Researcher: The target is a DUF4926 domain-containing protein from an unclassified Caulobacter.

Target sequence: MLDELDVVALLVDRPDLGLSKGQTGTIVCVYGKREAFEVEFVDDDGFTYGLETFRPEELLKLHFTKAA

Starting antibody Fv, numbered sequentially along its heavy (H:) and light (L:) chains: VH: QVQLPESGPRLVKPSETLSLTCSVSGESISSGGYEWTWIRQHPGKGLEWIGNIDHSGSTDYSPSLKTRLTISIDTSKNQFYLRLNSATAADTAVYYCARAFATEYRGRSIPYGMGVWGQGTTVTVSS VL: DIVMTQSPLSLPVTPGEPASISCRSSQSSLQNRRALLVDWYLQKPGQSPQLLIYLIFTQASGVPDRFSGSGSGTYFTLKISRVEAEDVGVYYCMQGSYLPSTFGQGTKVEIK

Structure prediction before any mutation:
């Protein structure tokens, strides 16, 4: 379940936005009953290079779990 | 089934106050979660947002109307109201009330997704 | 204020064919540090507006699947995959991200 501040990866290419499958961003806003998500993409220098709204099925929640 | 009939005088004289009531049925406006919205449509023209109010009485107004505009709510009557002072011919329009979802931005509630509308009421401002 | 500009303003259609309406905003998400949320409404002749799409791509309850929304940045589109005679009327986009909420000027869709 996707929530604000989750780190996510794109599951689709978005060449119209200059974004590719696998790029990671952070959910900065959740709209409706989790019907749409605003995601911020930040480069290594801390610059926001993307800020766009996505469907839930376009995003994969990333988990930072250590390997057993 | 939620309904939002508008009511009020159809003819308003210039300089008088335009007053409308939106009566909400099928749900309670006191429960929160929505913005109760006024929108108007001038003859032969598109839609113009006027303002909105939430269940607590918090309002936002169109800057072009703000100095003449009051929106109020009476949760015990399940109604919200529009008052526009100093009416002119430019205020002639069809007036709609609508129920919107809300999002927060910089401490203000912003309406979107107006899924329920009243039938509209035509108000003519004429001498 | 964010200006929403629709194209085309008049769209004659033949039933069974696809139709597309665009809406362009005067300001981008990066300029305002907030992505635009766009609604689409249809006002059939003599009726109140009805919500078709909200949150750019989410269909409102009871809206046929032939209506779809998409877009990002400054450019947003409503598509009707197969137009039906009952789809005639004026279509409006609206941005719901900033106050004042602003509508496009409308697109009149009619049978040619």
């Amino acid at each position: 379940m996707l929530d604000e501040l989750d780190v996510v990866a794109l599951l689709v290419d978005r060449p119209d936005l200059g974004l590719s499958k696998g790029q990671t961003g952070t959910i900065v806003c959740v709209y409706g009953k989790r019907e749409a998500f605003e995601v911020e993409f930040v480069d290594d220098d801390g610059f926001t290079y993307g800020l766009e709204t996505f469907r839930p099925e376009e995003l994969l929640k990333l988990h930072f779990t250590k390997a057993a | 089934q939620v309904q939002l009939p508008e009511s009020g005088p159809r003819l308003v004289k210039p300089s008088e106050t335009l007053s409308l009531t939106c009566s909400v049925s099928g749900e309670s406006i006191s429960s929160g979660g929505y913005e109760w919205t006024w929108i108007r449509q001038h003859p032969g023209k598109g839609l113009e947002w006027i303002g909105n109010i939430d269940h607590s009485g918090s309002t936002d107004y169109s800057p072009s109307l703000k100095t003449r505009l009051t929106i109020s709510i009476d949760t015990s009557k399940n109604q919200f109201y529009l008052r526009l002072n100093s009416a002119t011919a430019a205020d002639t329009a069809v007036y709609y009330c609508a129920r919107a979802f809300a999002t927060e931005y910089r401490g203000r509630s912003i309406p979107y997704g107006m899924g329920v509308w009243g039938q509209g009421t035509t108000v003519t401002v004429s001498s | 204020d964010i200006v929403m500009t629709q194209s085309p303003l008049s769209l004659p259609v033949t039933p069974g064919e696809p139709a597309s309406i665009s809406c362009r905003s005067s300001q981008s998400s990066l300029q305002n540090r907030r992505a635009l949320l766009v609604d689409w409404y249809l006002q059939k002749p003599g009726q109140s507006p009805q919500l078709l799409i909200y949150l750019i791509f989410t269909q409102a309850s009871g809206v046929p699947d032939r209506f779809s929304g998409s877009g990002s940045g400054t450019y947003f589109t409503l598509k009707i995959s197969r137009v039906e005679a009952e789809d005639v009327g004026v279509y409006y986009c609206m941005q719901g991200s900033y106050l004042p909420s602003t509508f496009g000027q409308g697109t009149k869709v009619e049978i040619k």

Modeller: All structures and binding outcomes here are computed predictions, not measurements.

Researcher: What happens with L:S29M, L:A35L and L:F57E?

Modeller: L:Ser29 hydrogen-bonds to target Leu51's backbone. L:Ala35 touches target Glu38 and Glu52, its backbone bonding to Glu38, and L:Phe57 rests against target Ala36, Thr53, Phe54 and Arg55. Predicted affinity falls sharply, so the start remains our reference, the best design so far. No reliable pose emerges to single out a swap.

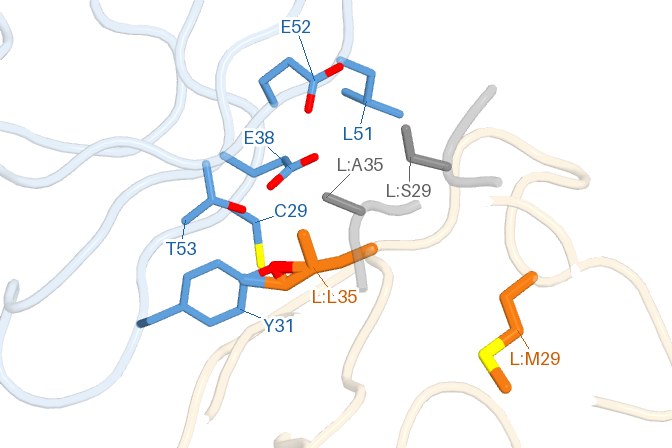
L:A35L and L:S29M near target Glu38, Leu51 and Glu52, with old side chains gray, new ones orange and target residues blue. Each close-up shows one of several predicted models, with close polar atoms joined by dashes; some don't hold up in repeat predictions, and the text doesn't count them.

Researcher: And L:S29T, L:L30F and L:F57P?

Modeller: Two of those positions change again, along with L:Leu30, which touches target Gly50. The calculation strongly disfavors this variant and cannot place it confidently. Proline may cost the aromatic contacts and distort the loop.

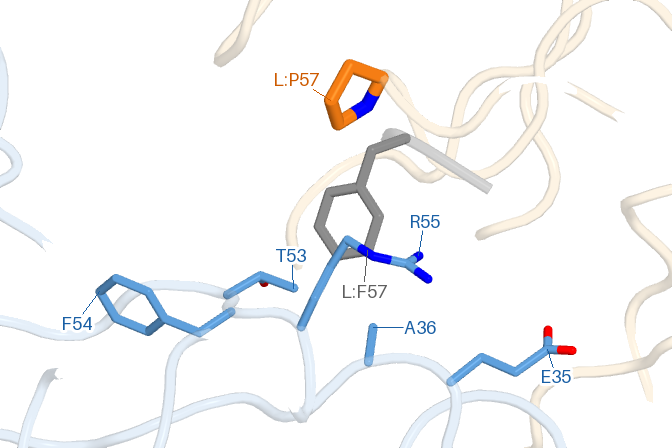
L:F57P beside target Ala36, Thr53, Phe54 and Arg55.

Researcher: What about L:F57Y alone?

Modeller: This adds a hydroxyl to the ring lying on target Ala36 and Thr53 through Arg55. It is predicted to diminish binding greatly. No dependable pose shows why, but the site seems sensitive to small changes in shape or polarity.

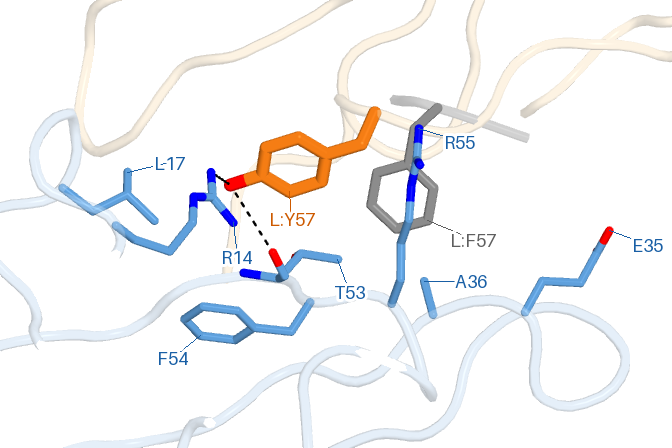
L:F57Y with target Arg14, Ala36, Thr53 and Arg55.

Researcher: How do L:R34K, L:L37F and L:Y54L fare?

Modeller: L:Arg34 grazes target Tyr31, Glu38 and Leu51, L:Leu37 contacts target Tyr31, and L:Tyr54 touches and hydrogen-bonds to target Glu35. Predicted affinity falls. The new arrangement is uncertain, though leucine's lack of a hydroxyl may contribute.

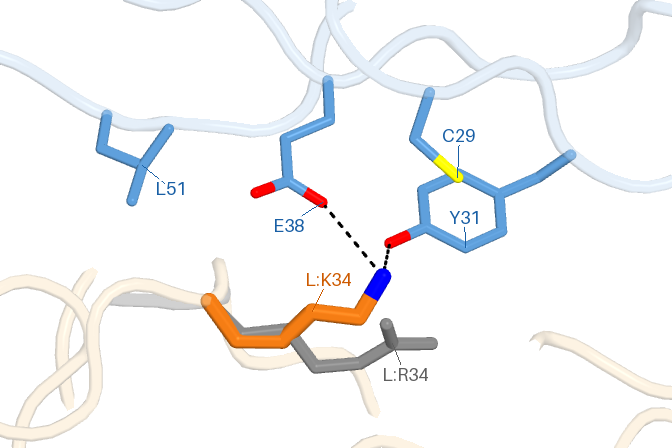
L:R34K near target Tyr31, Glu38 and Leu51.

Researcher: What of H:T103A, L:S29T and L:L37I?

Modeller: H:Thr103 and L:Leu37 both lean on target Tyr31, while L:Ser29 bonds to target Leu51's backbone. The calculation disfavors the variant. Poorer packing around that tyrosine is plausible, but there is no trustworthy pose to check.

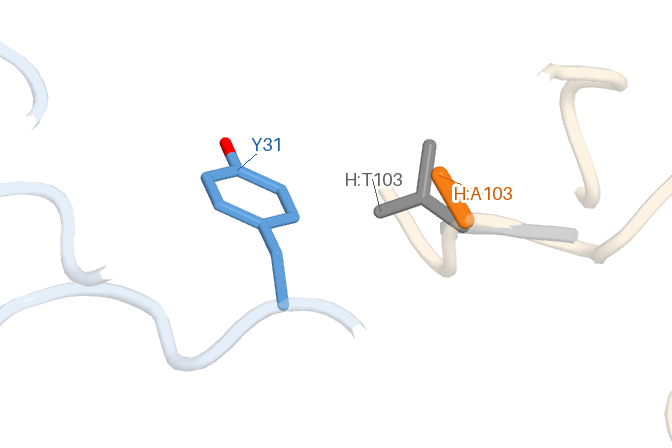
H:T103A beside target Tyr31, with the variant overlaid on the reference pose.

Researcher: And L:S101G?

Modeller: L:Ser101, in CDR-L3, has no lasting target contact. The swap is predicted to boost binding and joins the reference. Glycine makes no lasting contact either, but H:Tyr105 now meets target Val28 and Cys29, and H:Tyr112 meets target Tyr31. Removing the side chain may give CDR-H3 room to settle.

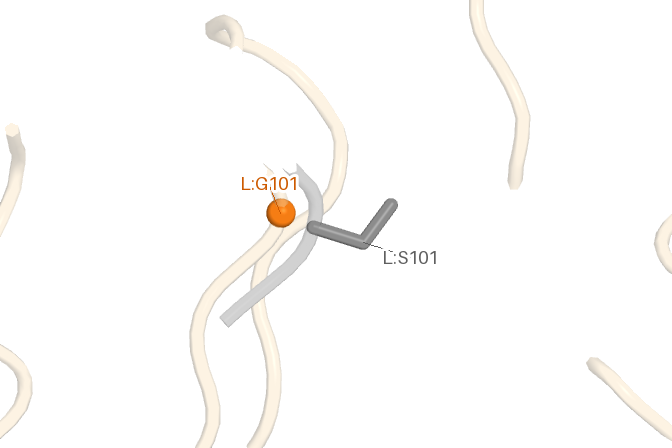
L:S101G, with no target residue near enough to draw.

Researcher: What do H:E35Q, H:Y105F and L:T58V do?

Modeller: H:Glu35 has no stable target contact, H:Tyr105 lies on target Val28 and Cys29, and L:Thr58 brushes target Glu35. Predicted affinity rises, and all three carry forward. H:Phe105 keeps both contacts and adds target Glu38, while L:Val58 sits against target Glu35. Closer packing could help, as could shedding negative charge against an acidic target, but the effects cannot be separated.

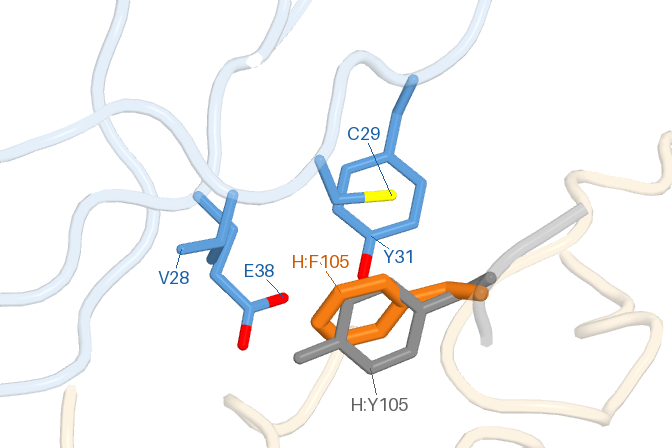
H:Y105F with target Val28, Cys29 and Glu38.

Researcher: How about H:Y112L, L:L30F and L:Y54M?

Modeller: H:Tyr112 contacts target Tyr31 and bonds to target Gly32's backbone. L:Leu30 spans target Tyr49 through Leu51, and L:Tyr54 bonds to target Glu35. Predicted affinity falls steeply. No pose is convincing, but losing two hydrogen-bonding hydroxyls is a possible cause.

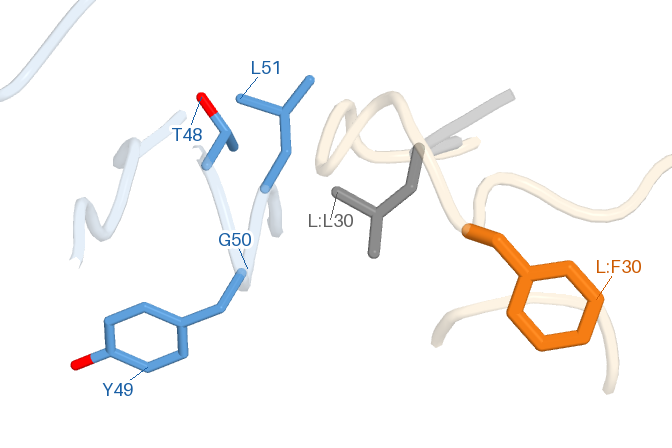
L:L30F near target Tyr49, Gly50 and Leu51, with the variant overlaid on the reference pose.

Researcher: And L:F57N?

Modeller: The reference's ring still covers target Ala36 and Thr53 through Arg55. The calculation heavily disfavors the swap. Asparagine hydrogen-bonds to target Arg55 but gives up the packing. CDR-H3 gains contacts, while L:Ser29 and L:Leu30 lose theirs with target Leu51. One polar bond apparently cannot replace a broad nonpolar face.

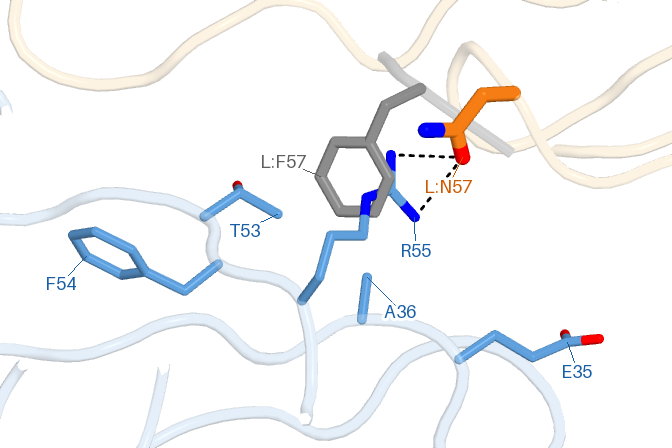
L:F57N beside target Ala36, Thr53 and Arg55.

Researcher: What comes of L:L37P, L:Y54E and L:F57Y?

Modeller: The outgoing residues contact target Tyr31, Glu35 and the patch around Phe54, respectively. The variant is predicted to diminish binding severely. L:Pro37 scarcely reaches target Tyr31, and L:Glu54 lies near target Glu35, probably repelling it. L:Tyr57 bonds to target Arg14 and Thr53's backbone but loses Ala36 and Phe54, so the new bonds seem insufficient compensation.

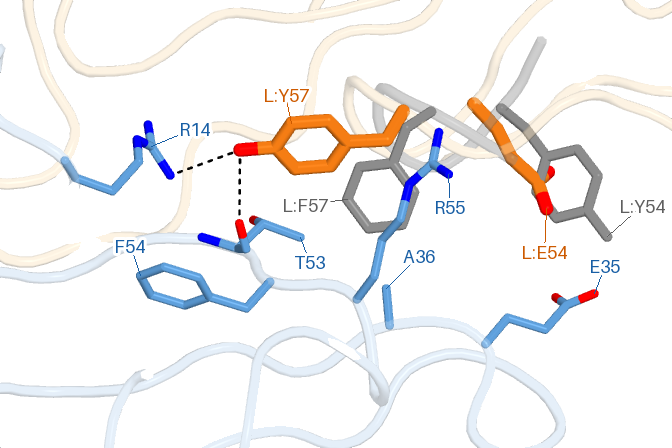
L:F57Y and L:Y54E with target Arg14, Glu35, Thr53 and Arg55.

Researcher: What about H:F105Y, L:N32L and L:Y98H?

Modeller: H:Phe105 touches target Val28, Cys29 and Glu38; the other two lack persistent target contacts. The calculation favors this variant, which becomes the reference. H:Tyr105 keeps only target Cys29, and L:Leu32 and L:His98 remain unengaged. Elsewhere, L:Leu30 gains target Thr48, L:Ala35 gains target Tyr31, and L:Ser29 trades its bond to target Leu51 for packing. CDR-L1 may sit better, though no single swap can be credited.

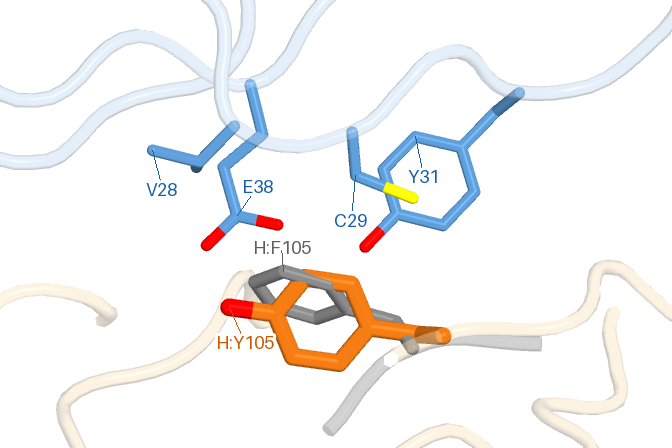
H:F105Y near target Val28, Cys29 and Glu38.

Researcher: And L:L30E?

Modeller: L:Leu30 now lies along target Thr48 through Leu51. Predicted affinity falls with the swap. Glutamate only skims target Tyr49 and Gly50, although nearby binder residues gain hydrogen bonds. This stretch probably prefers a hydrophobic partner to a charge that is costly to remove from water.

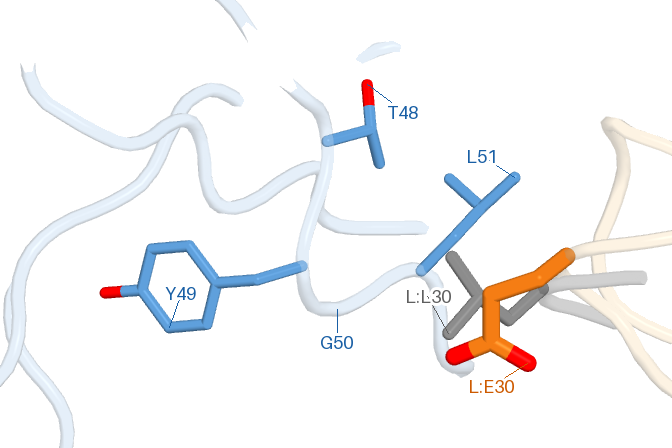
L:L30E alongside target Thr48 through Leu51.

Researcher: How do H:T103D, H:Y112H and L:G101S compare?

Modeller: Both heavy-chain residues touch target Tyr31, H:Tyr112 also bonds to target Gly32's backbone, and L:Gly101 has no regular target partner. The combination is predicted to diminish binding. H:Asp103 keeps its packing and takes over that bond, while H:His112 hardly reaches the target. L:Ser101 stays unengaged, and L:Ser29 and L:Leu30 lose target Leu51. Either the reduced packing or the returning serine could matter.

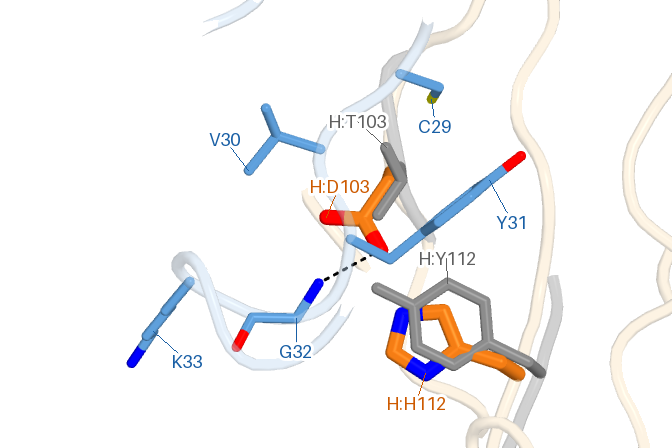
H:T103D and H:Y112H beside target Tyr31 and Gly32.

Researcher: What happens with H:Y105F, H:R106E and L:V58I?

Modeller: H:Tyr105 touches target Cys29, L:Val58 touches target Glu35, and H:Arg106 makes no sustained contact. The variant is disfavored by the calculation. The replacements keep the same contacts, but L:Gly69's backbone loses a bond to target Arg55. The contacts do not reveal which swap is responsible.

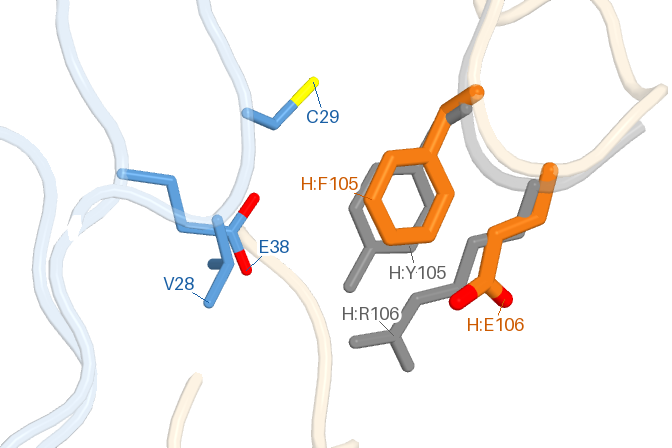
H:Y105F and H:R106E with target Val28, Cys29 and Glu38.

Researcher: And L:F57I?

Modeller: This puts a branched aliphatic group where the ring meets target Ala36 and Thr53 through Arg55. Predicted affinity falls a long way. Isoleucine loses Ala36, keeps the other three and bonds through its backbone to Arg55. L:Leu30, L:Ala35 and L:Ile56 each lose a contact too, suggesting that the ring's shape matters beyond its hydrophobicity.

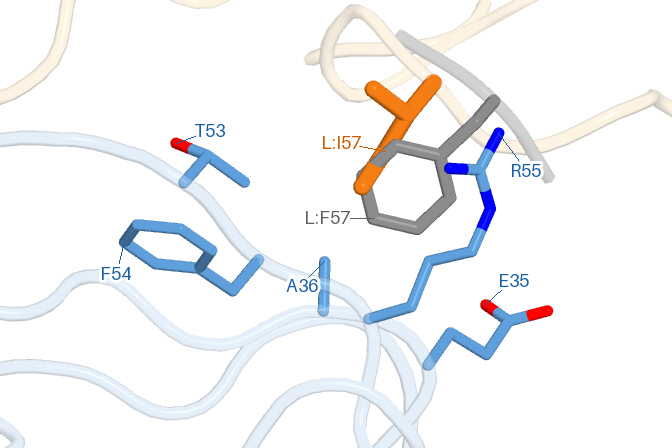
L:F57I against target Ala36, Thr53, Phe54 and Arg55.

Researcher: Which design comes out best?

Modeller: The reference carrying H:E35Q, L:N32L, L:T58V, L:Y98H and L:S101G, with H:Tyr105 restored. Its predicted affinity is far above the start's, and its interface is modelled with confidence.

Final sequence: VH: QVQLPESGPRLVKPSETLSLTCSVSGESISSGGYQWTWIRQHPGKGLEWIGNIDHSGSTDYSPSLKTRLTISIDTSKNQFYLRLNSATAADTAVYYCARAFATEYRGRSIPYGMGVWGQGTTVTVSS VL: DIVMTQSPLSLPVTPGEPASISCRSSQSSLQLRRALLVDWYLQKPGQSPQLLIYLIFVQASGVPDRFSGSGSGTYFTLKISRVEAEDVGVYYCMQGSHLPGTFGQGTKVEIK

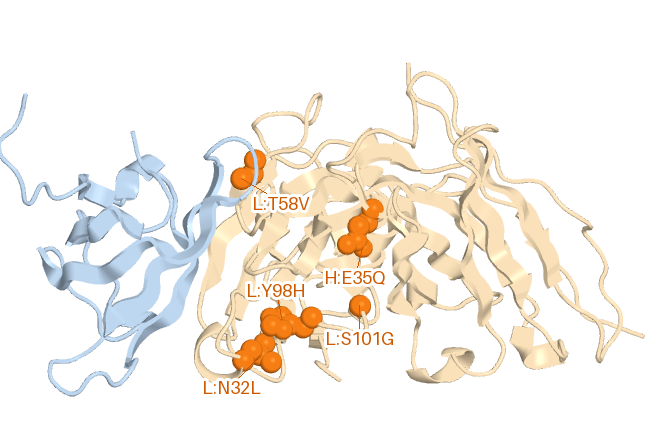
The whole final complex, with the target pale blue, the binder pale orange and side chains that differ from the start as orange spheres.

Researcher: So what does this target want from a binder?

Modeller: The predictions favor a mostly light-chain interface. The clearest preferences are the flat, nonpolar L:Phe57 on target Ala36 and Thr53 through Arg55, the hydrophobic L:Leu30 along target Thr48 through Leu51, and the small L:Gly101, which seems to act indirectly.

Combined swaps give less certain support for L:Tyr54's hydroxyl and the compact L:Val58 at target Glu35, and for H:Thr103, the aliphatic L:Leu37 and the aromatic H:Tyr112 around target Tyr31. Both tyrosine and phenylalanine at H:105 reach target Cys29 in favored variants.

The calculations argue against replacing L:Phe57, even with tyrosine or isoleucine, against negative charge at L:30 and probably L:54, and against giving up broad packing for an extra hydrogen bond.